The starting design was an 88-residue minibinder directed against molybdopterin adenylyltransferase from Brachyspira. All structures and binding outcomes described here came from computational prediction, and none was measured.

Target sequence: MRILVITVSDRAYKGIYQDKSGEIIIKTLEEELKDKIINKIIIPDEYDIILNTLENNKDKFDIIITTGGTGLSQRDVTPEATMEFCKKEVRGVSDYLRQESMKETIFASLSRGYAGINDNVFVVNFPGSEKAAKYCTKLIVPLLEHIIAMIKGEGH

Starting binder sequence: MVAEQRSADGRSRRRAVASRTDRGDLRVQLFRFYRDEDGRPRRQQLFLVIISPSFAPDPADREDIALEFIRDDEGAEAAALALAALAQ

Structure prediction before any mutation:
Amino acid sequence: MRILVITVSDRAYKGIYQDKSGEIIIKTLEEELKDKIINKIIIPDEYDIILNTLENNKDKFDIIITTGGTGLSQRDVTPEATMEFCKKEVRGVSDYLRQESMKETIFASLSRGYAGINDNVFVVNFPGSEKAAKYCTKLIVPLLEHIIAMIKGEGH
Amino acid sequence: MVAEQRSADGRSRRRAVASRTDRGDLRVQLFRFYRDEDGRPRRQQLFLVIISPSFAPDPADREDIALEFIRDDEGAEAAALALAALAQ
Repeated sequence: MRILVITVSDRAYKGIYQDKSGEIIIKTLEEELKDKIINKIIIPDEYDIILNTLENNKDKFDIIITTGGTGLSQRDVTPEATMEFCKKEVRGVSDYLRQESMKETIFASLSRGYAGINDNVFVVNFPGSEKAAKYCTKLIVPLLEHIIAMIKGEGH
Repeated sequence: MVAEQRSADGRSRRRAVASRTDRGDLRVQLFRFYRDEDGRPRRQQLFLVIISPSFAPDPADREDIALEFIRDDEGAEAAALALAALAQ
């Protein structure tokens, strides 16, 4: 499977601080997956940059995972850019991630993370904290092969 | 394996790092080093790719896939040099 991991963070993009959430997602995917391409990039918290990044990569990957920009601030626009990009919402996945994360902390209820499909690519938003990003990665990994198969119409 | 090159305007440089994991996964990482508006040195991570042998069994195919993701970046030559050095 082909996976793109996008860290959405102004400060990580500028190289001001280490992208711990993106790094832990990559590490967890490397541990859990054998047959893969994994790409990682960092982009700023800008609506148009997020949307254009999704558009430019939609044919190169099966799965796109974002981390960051899902909170309540004015700079947190990842869900809105993802909703604009996607043609179908996969509400069950975003609800599942939030519900399971709330077992660890009630503050997971404040995440505005989205999940959806544009043609052949599945996109899911993770929160920006290292702990939440790791946990969400472990939760999504068992679903990934099924998601790809269902999008292709191979779900027998 | 490491290779570097300067940007066309000479204001920044690219560093490419190529390696293999114990499982044989190809890893290529690209950094940009520059000075911000205050003159402070910064390191951006521009790109990371990881390709498993089971996805692309031929090592040359893994290298071609990695370079395809980078080919429009000013660091593409550095990435090619780092990959060539790793292949030896």

The binder laid its fourth strand alongside a target strand, with backbone hydrogen bonds joining binder Leu48, Ile50 and Ser52 to target Lys40, Ile38 and Lys36, respectively. On one side of this pairing, binder Leu48 and Ile50 reached Ile26 and Glu30 of a target helix. On the other, binder Ile51, Phe55 and Ile65 gathered around target Ile37, while Phe69 of the binder's helix rested against target Asn39, Lys60 and Phe61. Salt bridges linked binder Asp25 to target Lys36 and binder Arg27 to target Glu30. Each variant was made from the best design so far, termed the baseline, and compared with it.

The first variant, carrying Arg42 to Glu and Leu48 to Phe, showed a large loss of predicted affinity. Both positions lay on the binder's fourth strand. Arg42 had only grazed the target's Lys14 to Ile16, and glutamate made no lasting contact. Phe48 kept the backbone bond to target Lys40 and the contact with Ile26, but its side chain met Ile38 instead of Lys40. The ring may have fitted poorly, although the charge reversal could also have been responsible.

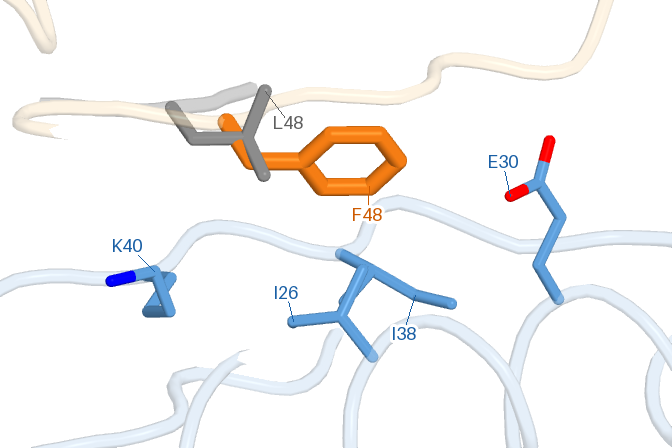
Binder Leu48 to Phe near target Ile26, Glu30, Ile38 and Lys40, with the old side chain in gray, the new one in orange and target residues in blue. Dashes in these pictures mark polar contacts in a single prediction; the text follows the consensus of the predictions, so the two can differ.

Arg42 to Gly and Leu48 to Ala were modelled next, and appeared to impair binding. Gly42 held no contact with the target. Ala48 preserved the strand pairing but was too short to pack against target Ile26 or Lys40. That lost packing was a plausible cause, as was the flexibility that glycine brings to a strand.

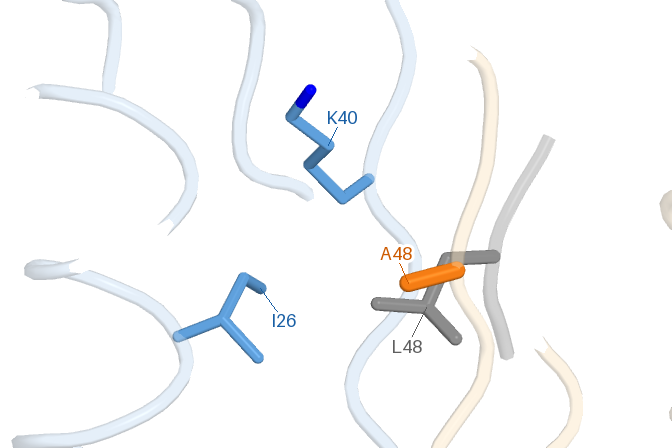
Binder Leu48 to Ala, shown with target Ile26 and Lys40.

With Gln45 to Glu and Phe69 to Tyr installed, the design was predicted to be a better binder. On the fourth strand, Glu45 replaced a hydrogen bond to target Lys40 with a salt bridge and lay against Ile42, though it also approached the like charge of Glu23. On the binder's helix, Tyr69 retained target Asn39 and Phe61, added Ile37, and formed a hydrogen bond to the backbone of Lys60. Each swap supplied a suitable polar partner, so neither could be credited alone. This variant became the baseline.

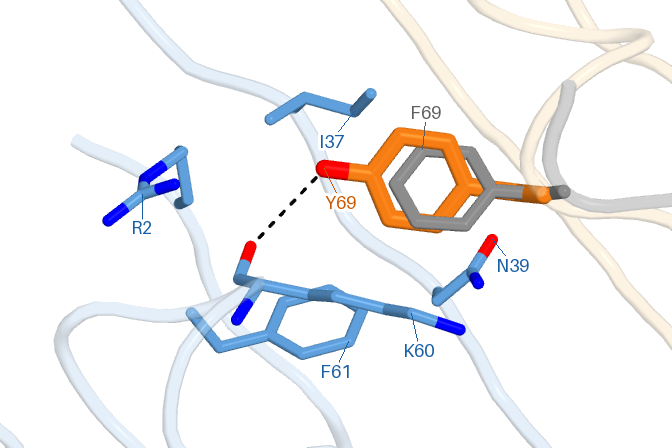
Binder Phe69 to Tyr, shown with target Arg2, Ile37, Asn39, Lys60 and Phe61.

The computed outcome for Arg23 to Phe was a large loss. The arginine, in a binder loop, had rested against target Glu31. With phenylalanine, the binder could not be placed on the target with confidence, so no new contacts could be read. A positive, flexible side chain presumably suited this acidic part of the target helix better than a hydrophobic ring.

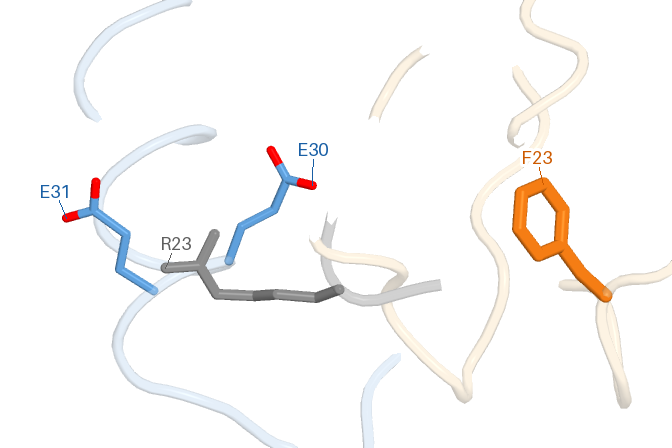
Binder Arg23 to Phe, with the variant overlaid on the earlier design's pose near target Glu30 and Glu31.

Relative to the baseline, the binder carrying Leu48 to Glu gained predicted affinity. Glu48 gave up target Ile26 but stayed against Lys40, kept the strand pairing and added a hydrogen bond from its backbone to Asn39. A negative charge near the lysine may have helped, but no salt bridge was seen and the neighboring binder residues Val49 and Ile50 lost packing, so the contacts did not fully explain the gain. The swap was carried forward.

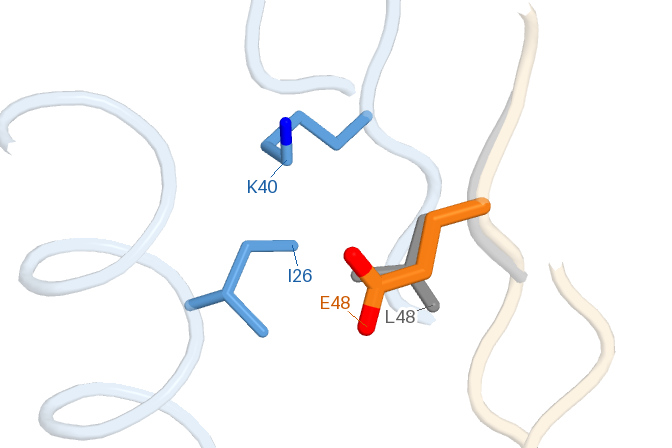
Binder Leu48 to Glu, shown with target Ile26 and Lys40.

Modelling Phe47 to Tyr with Ile65 to Val suggested severely impaired binding. Phe47, on the fourth strand, had covered target Asn39 and Ile41, whereas tyrosine held only Ile41. In the binder's helix, both isoleucine and valine at position 65 merely brushed target Ile37. The added hydroxyl may have been poorly accommodated, or the smaller valine may have loosened the helix, but the contact changes were modest for so large an effect.

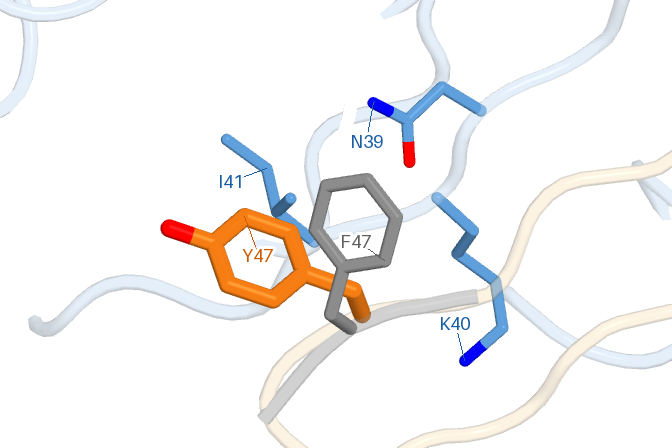
Binder Phe47 to Tyr, shown with target Asn39, Lys40 and Ile41.

With Glu48 to Pro and Ser54 to Asp in place, the design was expected to be a much poorer binder. Pro48 still touched target Lys40 and retained a backbone bond to it, but lost the bond to Asn39. Proline has no amide hydrogen and generally fits badly in a paired strand. In the following loop, Asp54 exchanged a hydrogen bond to the backbone of target Lys34 for a salt bridge with that residue. Despite this new charge pairing the variant fell behind, possibly because of the proline.

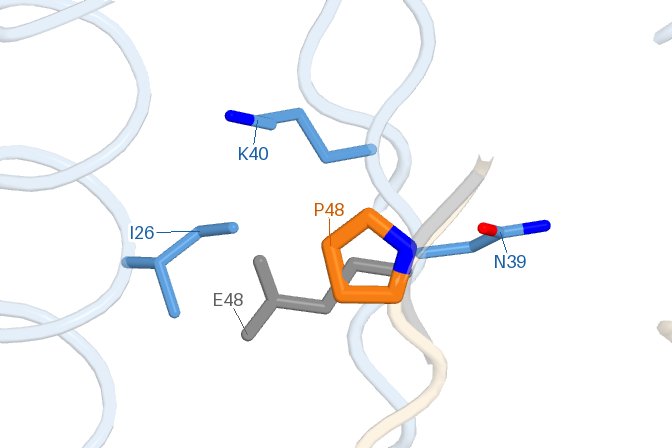
Binder Glu48 to Pro, shown with target Ile26, Asn39 and Lys40.

For Arg42 to Glu together with Glu45 to Asp, the predicted result was a loss. Arg42 had by now settled against target Ile16, which glutamate scarcely reached. Asp45, one methylene shorter than its predecessor, lost the salt bridge to target Lys40, the packing on Ile42 and a hydrogen bond to the backbone of Asp19, yet remained near Glu23. It seemed to keep the cost of a negative charge without the benefit, though its share of the loss was not isolated.

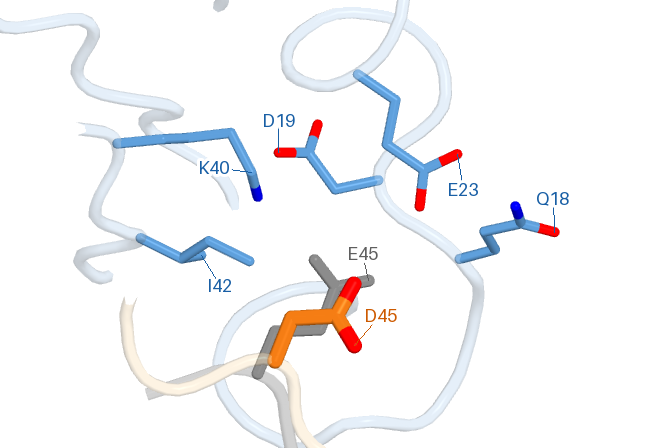
Binder Glu45 to Asp, shown with target Gln18, Asp19, Glu23, Lys40 and Ile42.

The variant carrying Glu48 to Leu and Asp73 to Asn showed higher predicted affinity than the baseline. The restored leucine again spanned target Ile26 and Lys40, binder Val49 and Ile50 recovered their packing, and binder Arg27 formed its salt bridge with target Glu30. In the binder's helix, position 73 went from faint contact with target Ile41 to faint contact with Asn57. Since leucine had earlier ranked below glutamate, removing the charge at 73 probably contributed, although its contacts did not show how. This variant became the baseline.

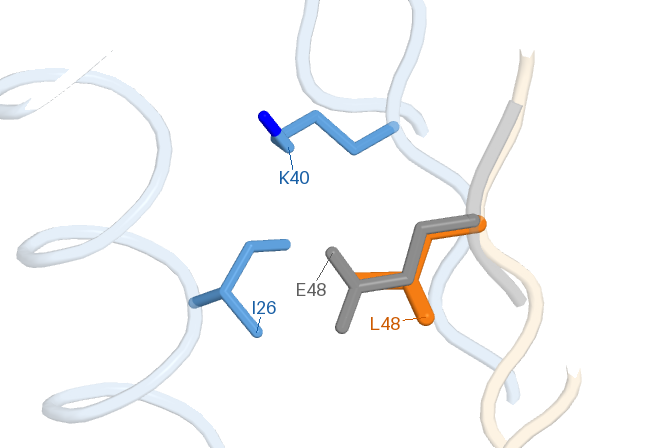
Binder Glu48 to Leu, shown with target Ile26 and Lys40.

Phe55 to Gln, when modelled, appeared to leave binding essentially unchanged. The phenylalanine, in the loop after the fourth strand, had lain across target Arg2, Lys36 and Ile37. Glutamine lost Arg2, kept the other contacts and hydrogen-bonded to Asp35. The polar bond may have offset the missing ring, and the baseline was retained.

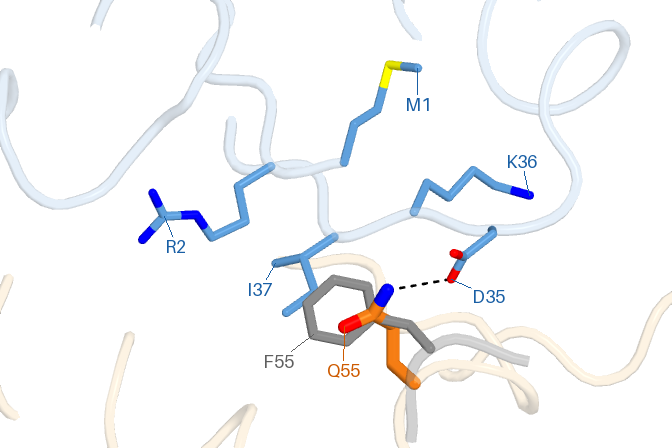
Binder Phe55 to Gln, shown with target Met1, Arg2, Asp35, Lys36 and Ile37.

Once Tyr34 to Asp and Leu48 to Gln were installed, the design was predicted to be an inferior binder. Tyr34, on the third strand, had hydrogen-bonded to the backbone of target Lys14, and the shorter aspartate found no stable partner. Gln48 made the same backbone bonds as glutamate had, but its side chain packed against neither target Ile26 nor Lys40. Either change could have accounted for the result.

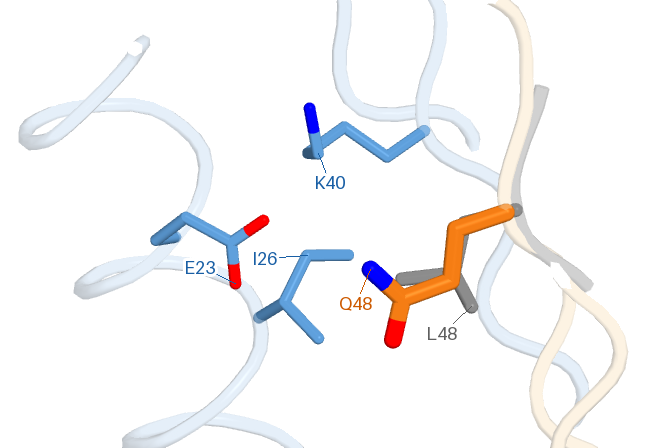
Binder Leu48 to Gln, shown with target Glu23, Ile26 and Lys40.

Against the baseline, the computed outcome for Phe55 to Tyr was a wash, and the swap was not kept. Tyrosine covered target Arg2, Lys36 and Ile37 just as phenylalanine had, and its hydroxyl gained no bond to the target. Together with the glutamine variant, this suggested a tolerant position at the rim of the interface.

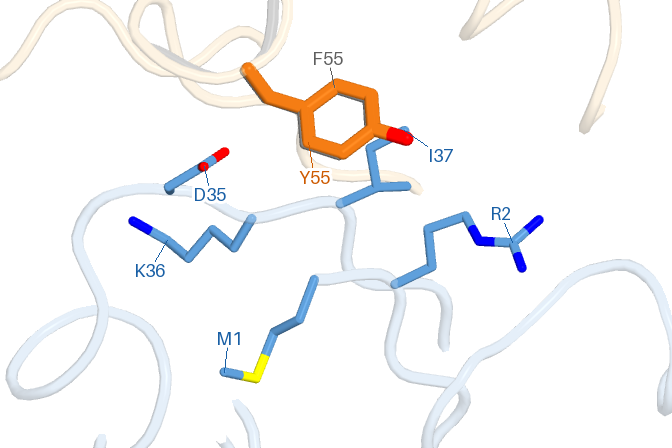
Binder Phe55 to Tyr, shown with target Met1, Arg2, Asp35, Lys36 and Ile37.

The binder bearing Arg43 to Tyr and Leu48 to Tyr showed a steep drop in predicted affinity. Position 43, on the fourth strand, remained peripheral, skimming target Gly15 before the swap and Gln18 and Glu23 after it. Tyr48 reproduced leucine's contacts, while binder Glu45 lost its packing on target Ile42. These small shifts did not explain the drop. Both variants with an aromatic residue at 48 had fared very poorly, hinting at crowding, but both had also lost an arginine.

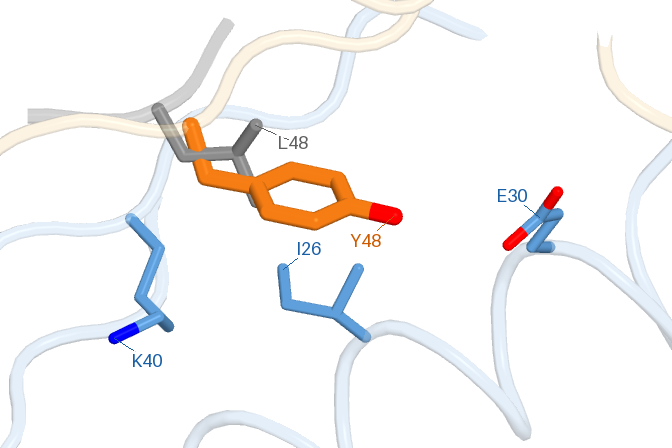
Binder Leu48 to Tyr, shown with target Ile26, Glu30 and Lys40.

In the model, Arg23 to Tyr combined with Ser52 to Thr appeared to weaken binding. Tyr23 lay against target Glu30 and Glu31 but lacked the arginine's hydrogen bond to the Glu30 backbone, and the salt bridge from binder Arg27 also disappeared. Thr52, just beyond the fourth strand, preserved serine's bonds to target Lys34 and Lys36 and added packing on Lys36. Given the earlier phenylalanine result, position 23 was the likelier cause.

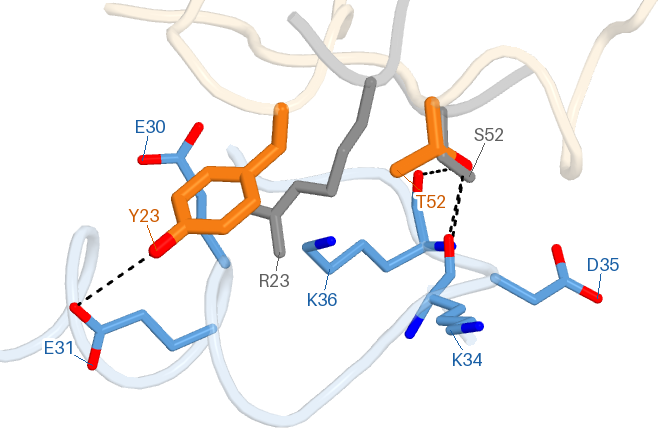
Binder Ser52 to Thr and Arg23 to Tyr, shown with target Glu30, Glu31, Lys34, Asp35 and Lys36.

With Arg27 to Lys and Ser54 to His installed, the design was predicted to be an equivalent binder, and the baseline stood. Lys27, on the third strand, did not sustain the salt bridge to target Glu30, although binder Thr21 gained a hydrogen bond to that residue. His54 traded the bond to the backbone of target Lys34 for packing against it, and stayed beside Asp35. Either the lost bonds mattered little or the new contacts made up for them.

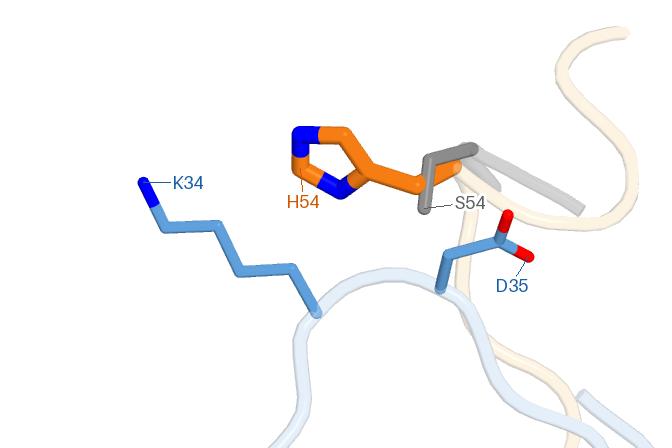
Binder Ser54 to His, shown with target Lys34 and Asp35.

The best design overall was therefore the one obtained with Glu48 to Leu and Asp73 to Asn. Because position 48 had returned to leucine, it differed from the start only by Gln45 to Glu, Phe69 to Tyr and Asp73 to Asn. It was predicted to bind far better than the starting design, with a confidently modelled interface.

Final binder sequence: MVAEQRSADGRSRRRAVASRTDRGDLRVQLFRFYRDEDGRPRRQELFLVIISPSFAPDPADREDIALEYIRDNEGAEAAALALAALAQ

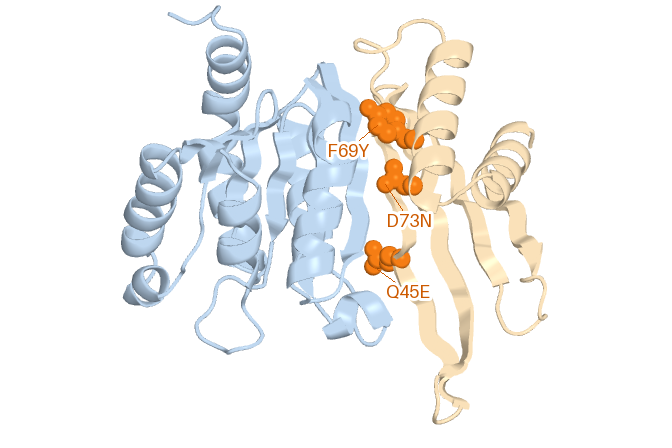
The whole final complex, with the target in pale blue, the binder in pale orange and the side chains that differ from the start as orange spheres.

For this target, the predictions favored a binder that paired with the Lys36 to Lys40 strand through its own positions 48, 50 and 52, with hydrophobic side chains gathered around target Ile37 and Asn39. The preferred combination had Glu45, long enough to reach target Lys40, Phe47 over target Asn39 and Ile41, Tyr69 bonding to the backbone of target Lys60, and a neutral Asn73. Binder position 48 did best with leucine or glutamate lying against target Lys40, and position 23 favored arginine beside the target's acidic helix. Binder position 55 accepted phenylalanine, tyrosine or glutamine, and Lys27 with His54 was tolerated.

The clearest change to avoid was an aromatic residue at binder position 23. The predictions also disfavored variants with an aromatic residue, proline, alanine or glutamine at 48, aspartate at 34 or 45, tyrosine at 47, or a replacement for Arg42 or Arg43, although each of these was tested only alongside another swap.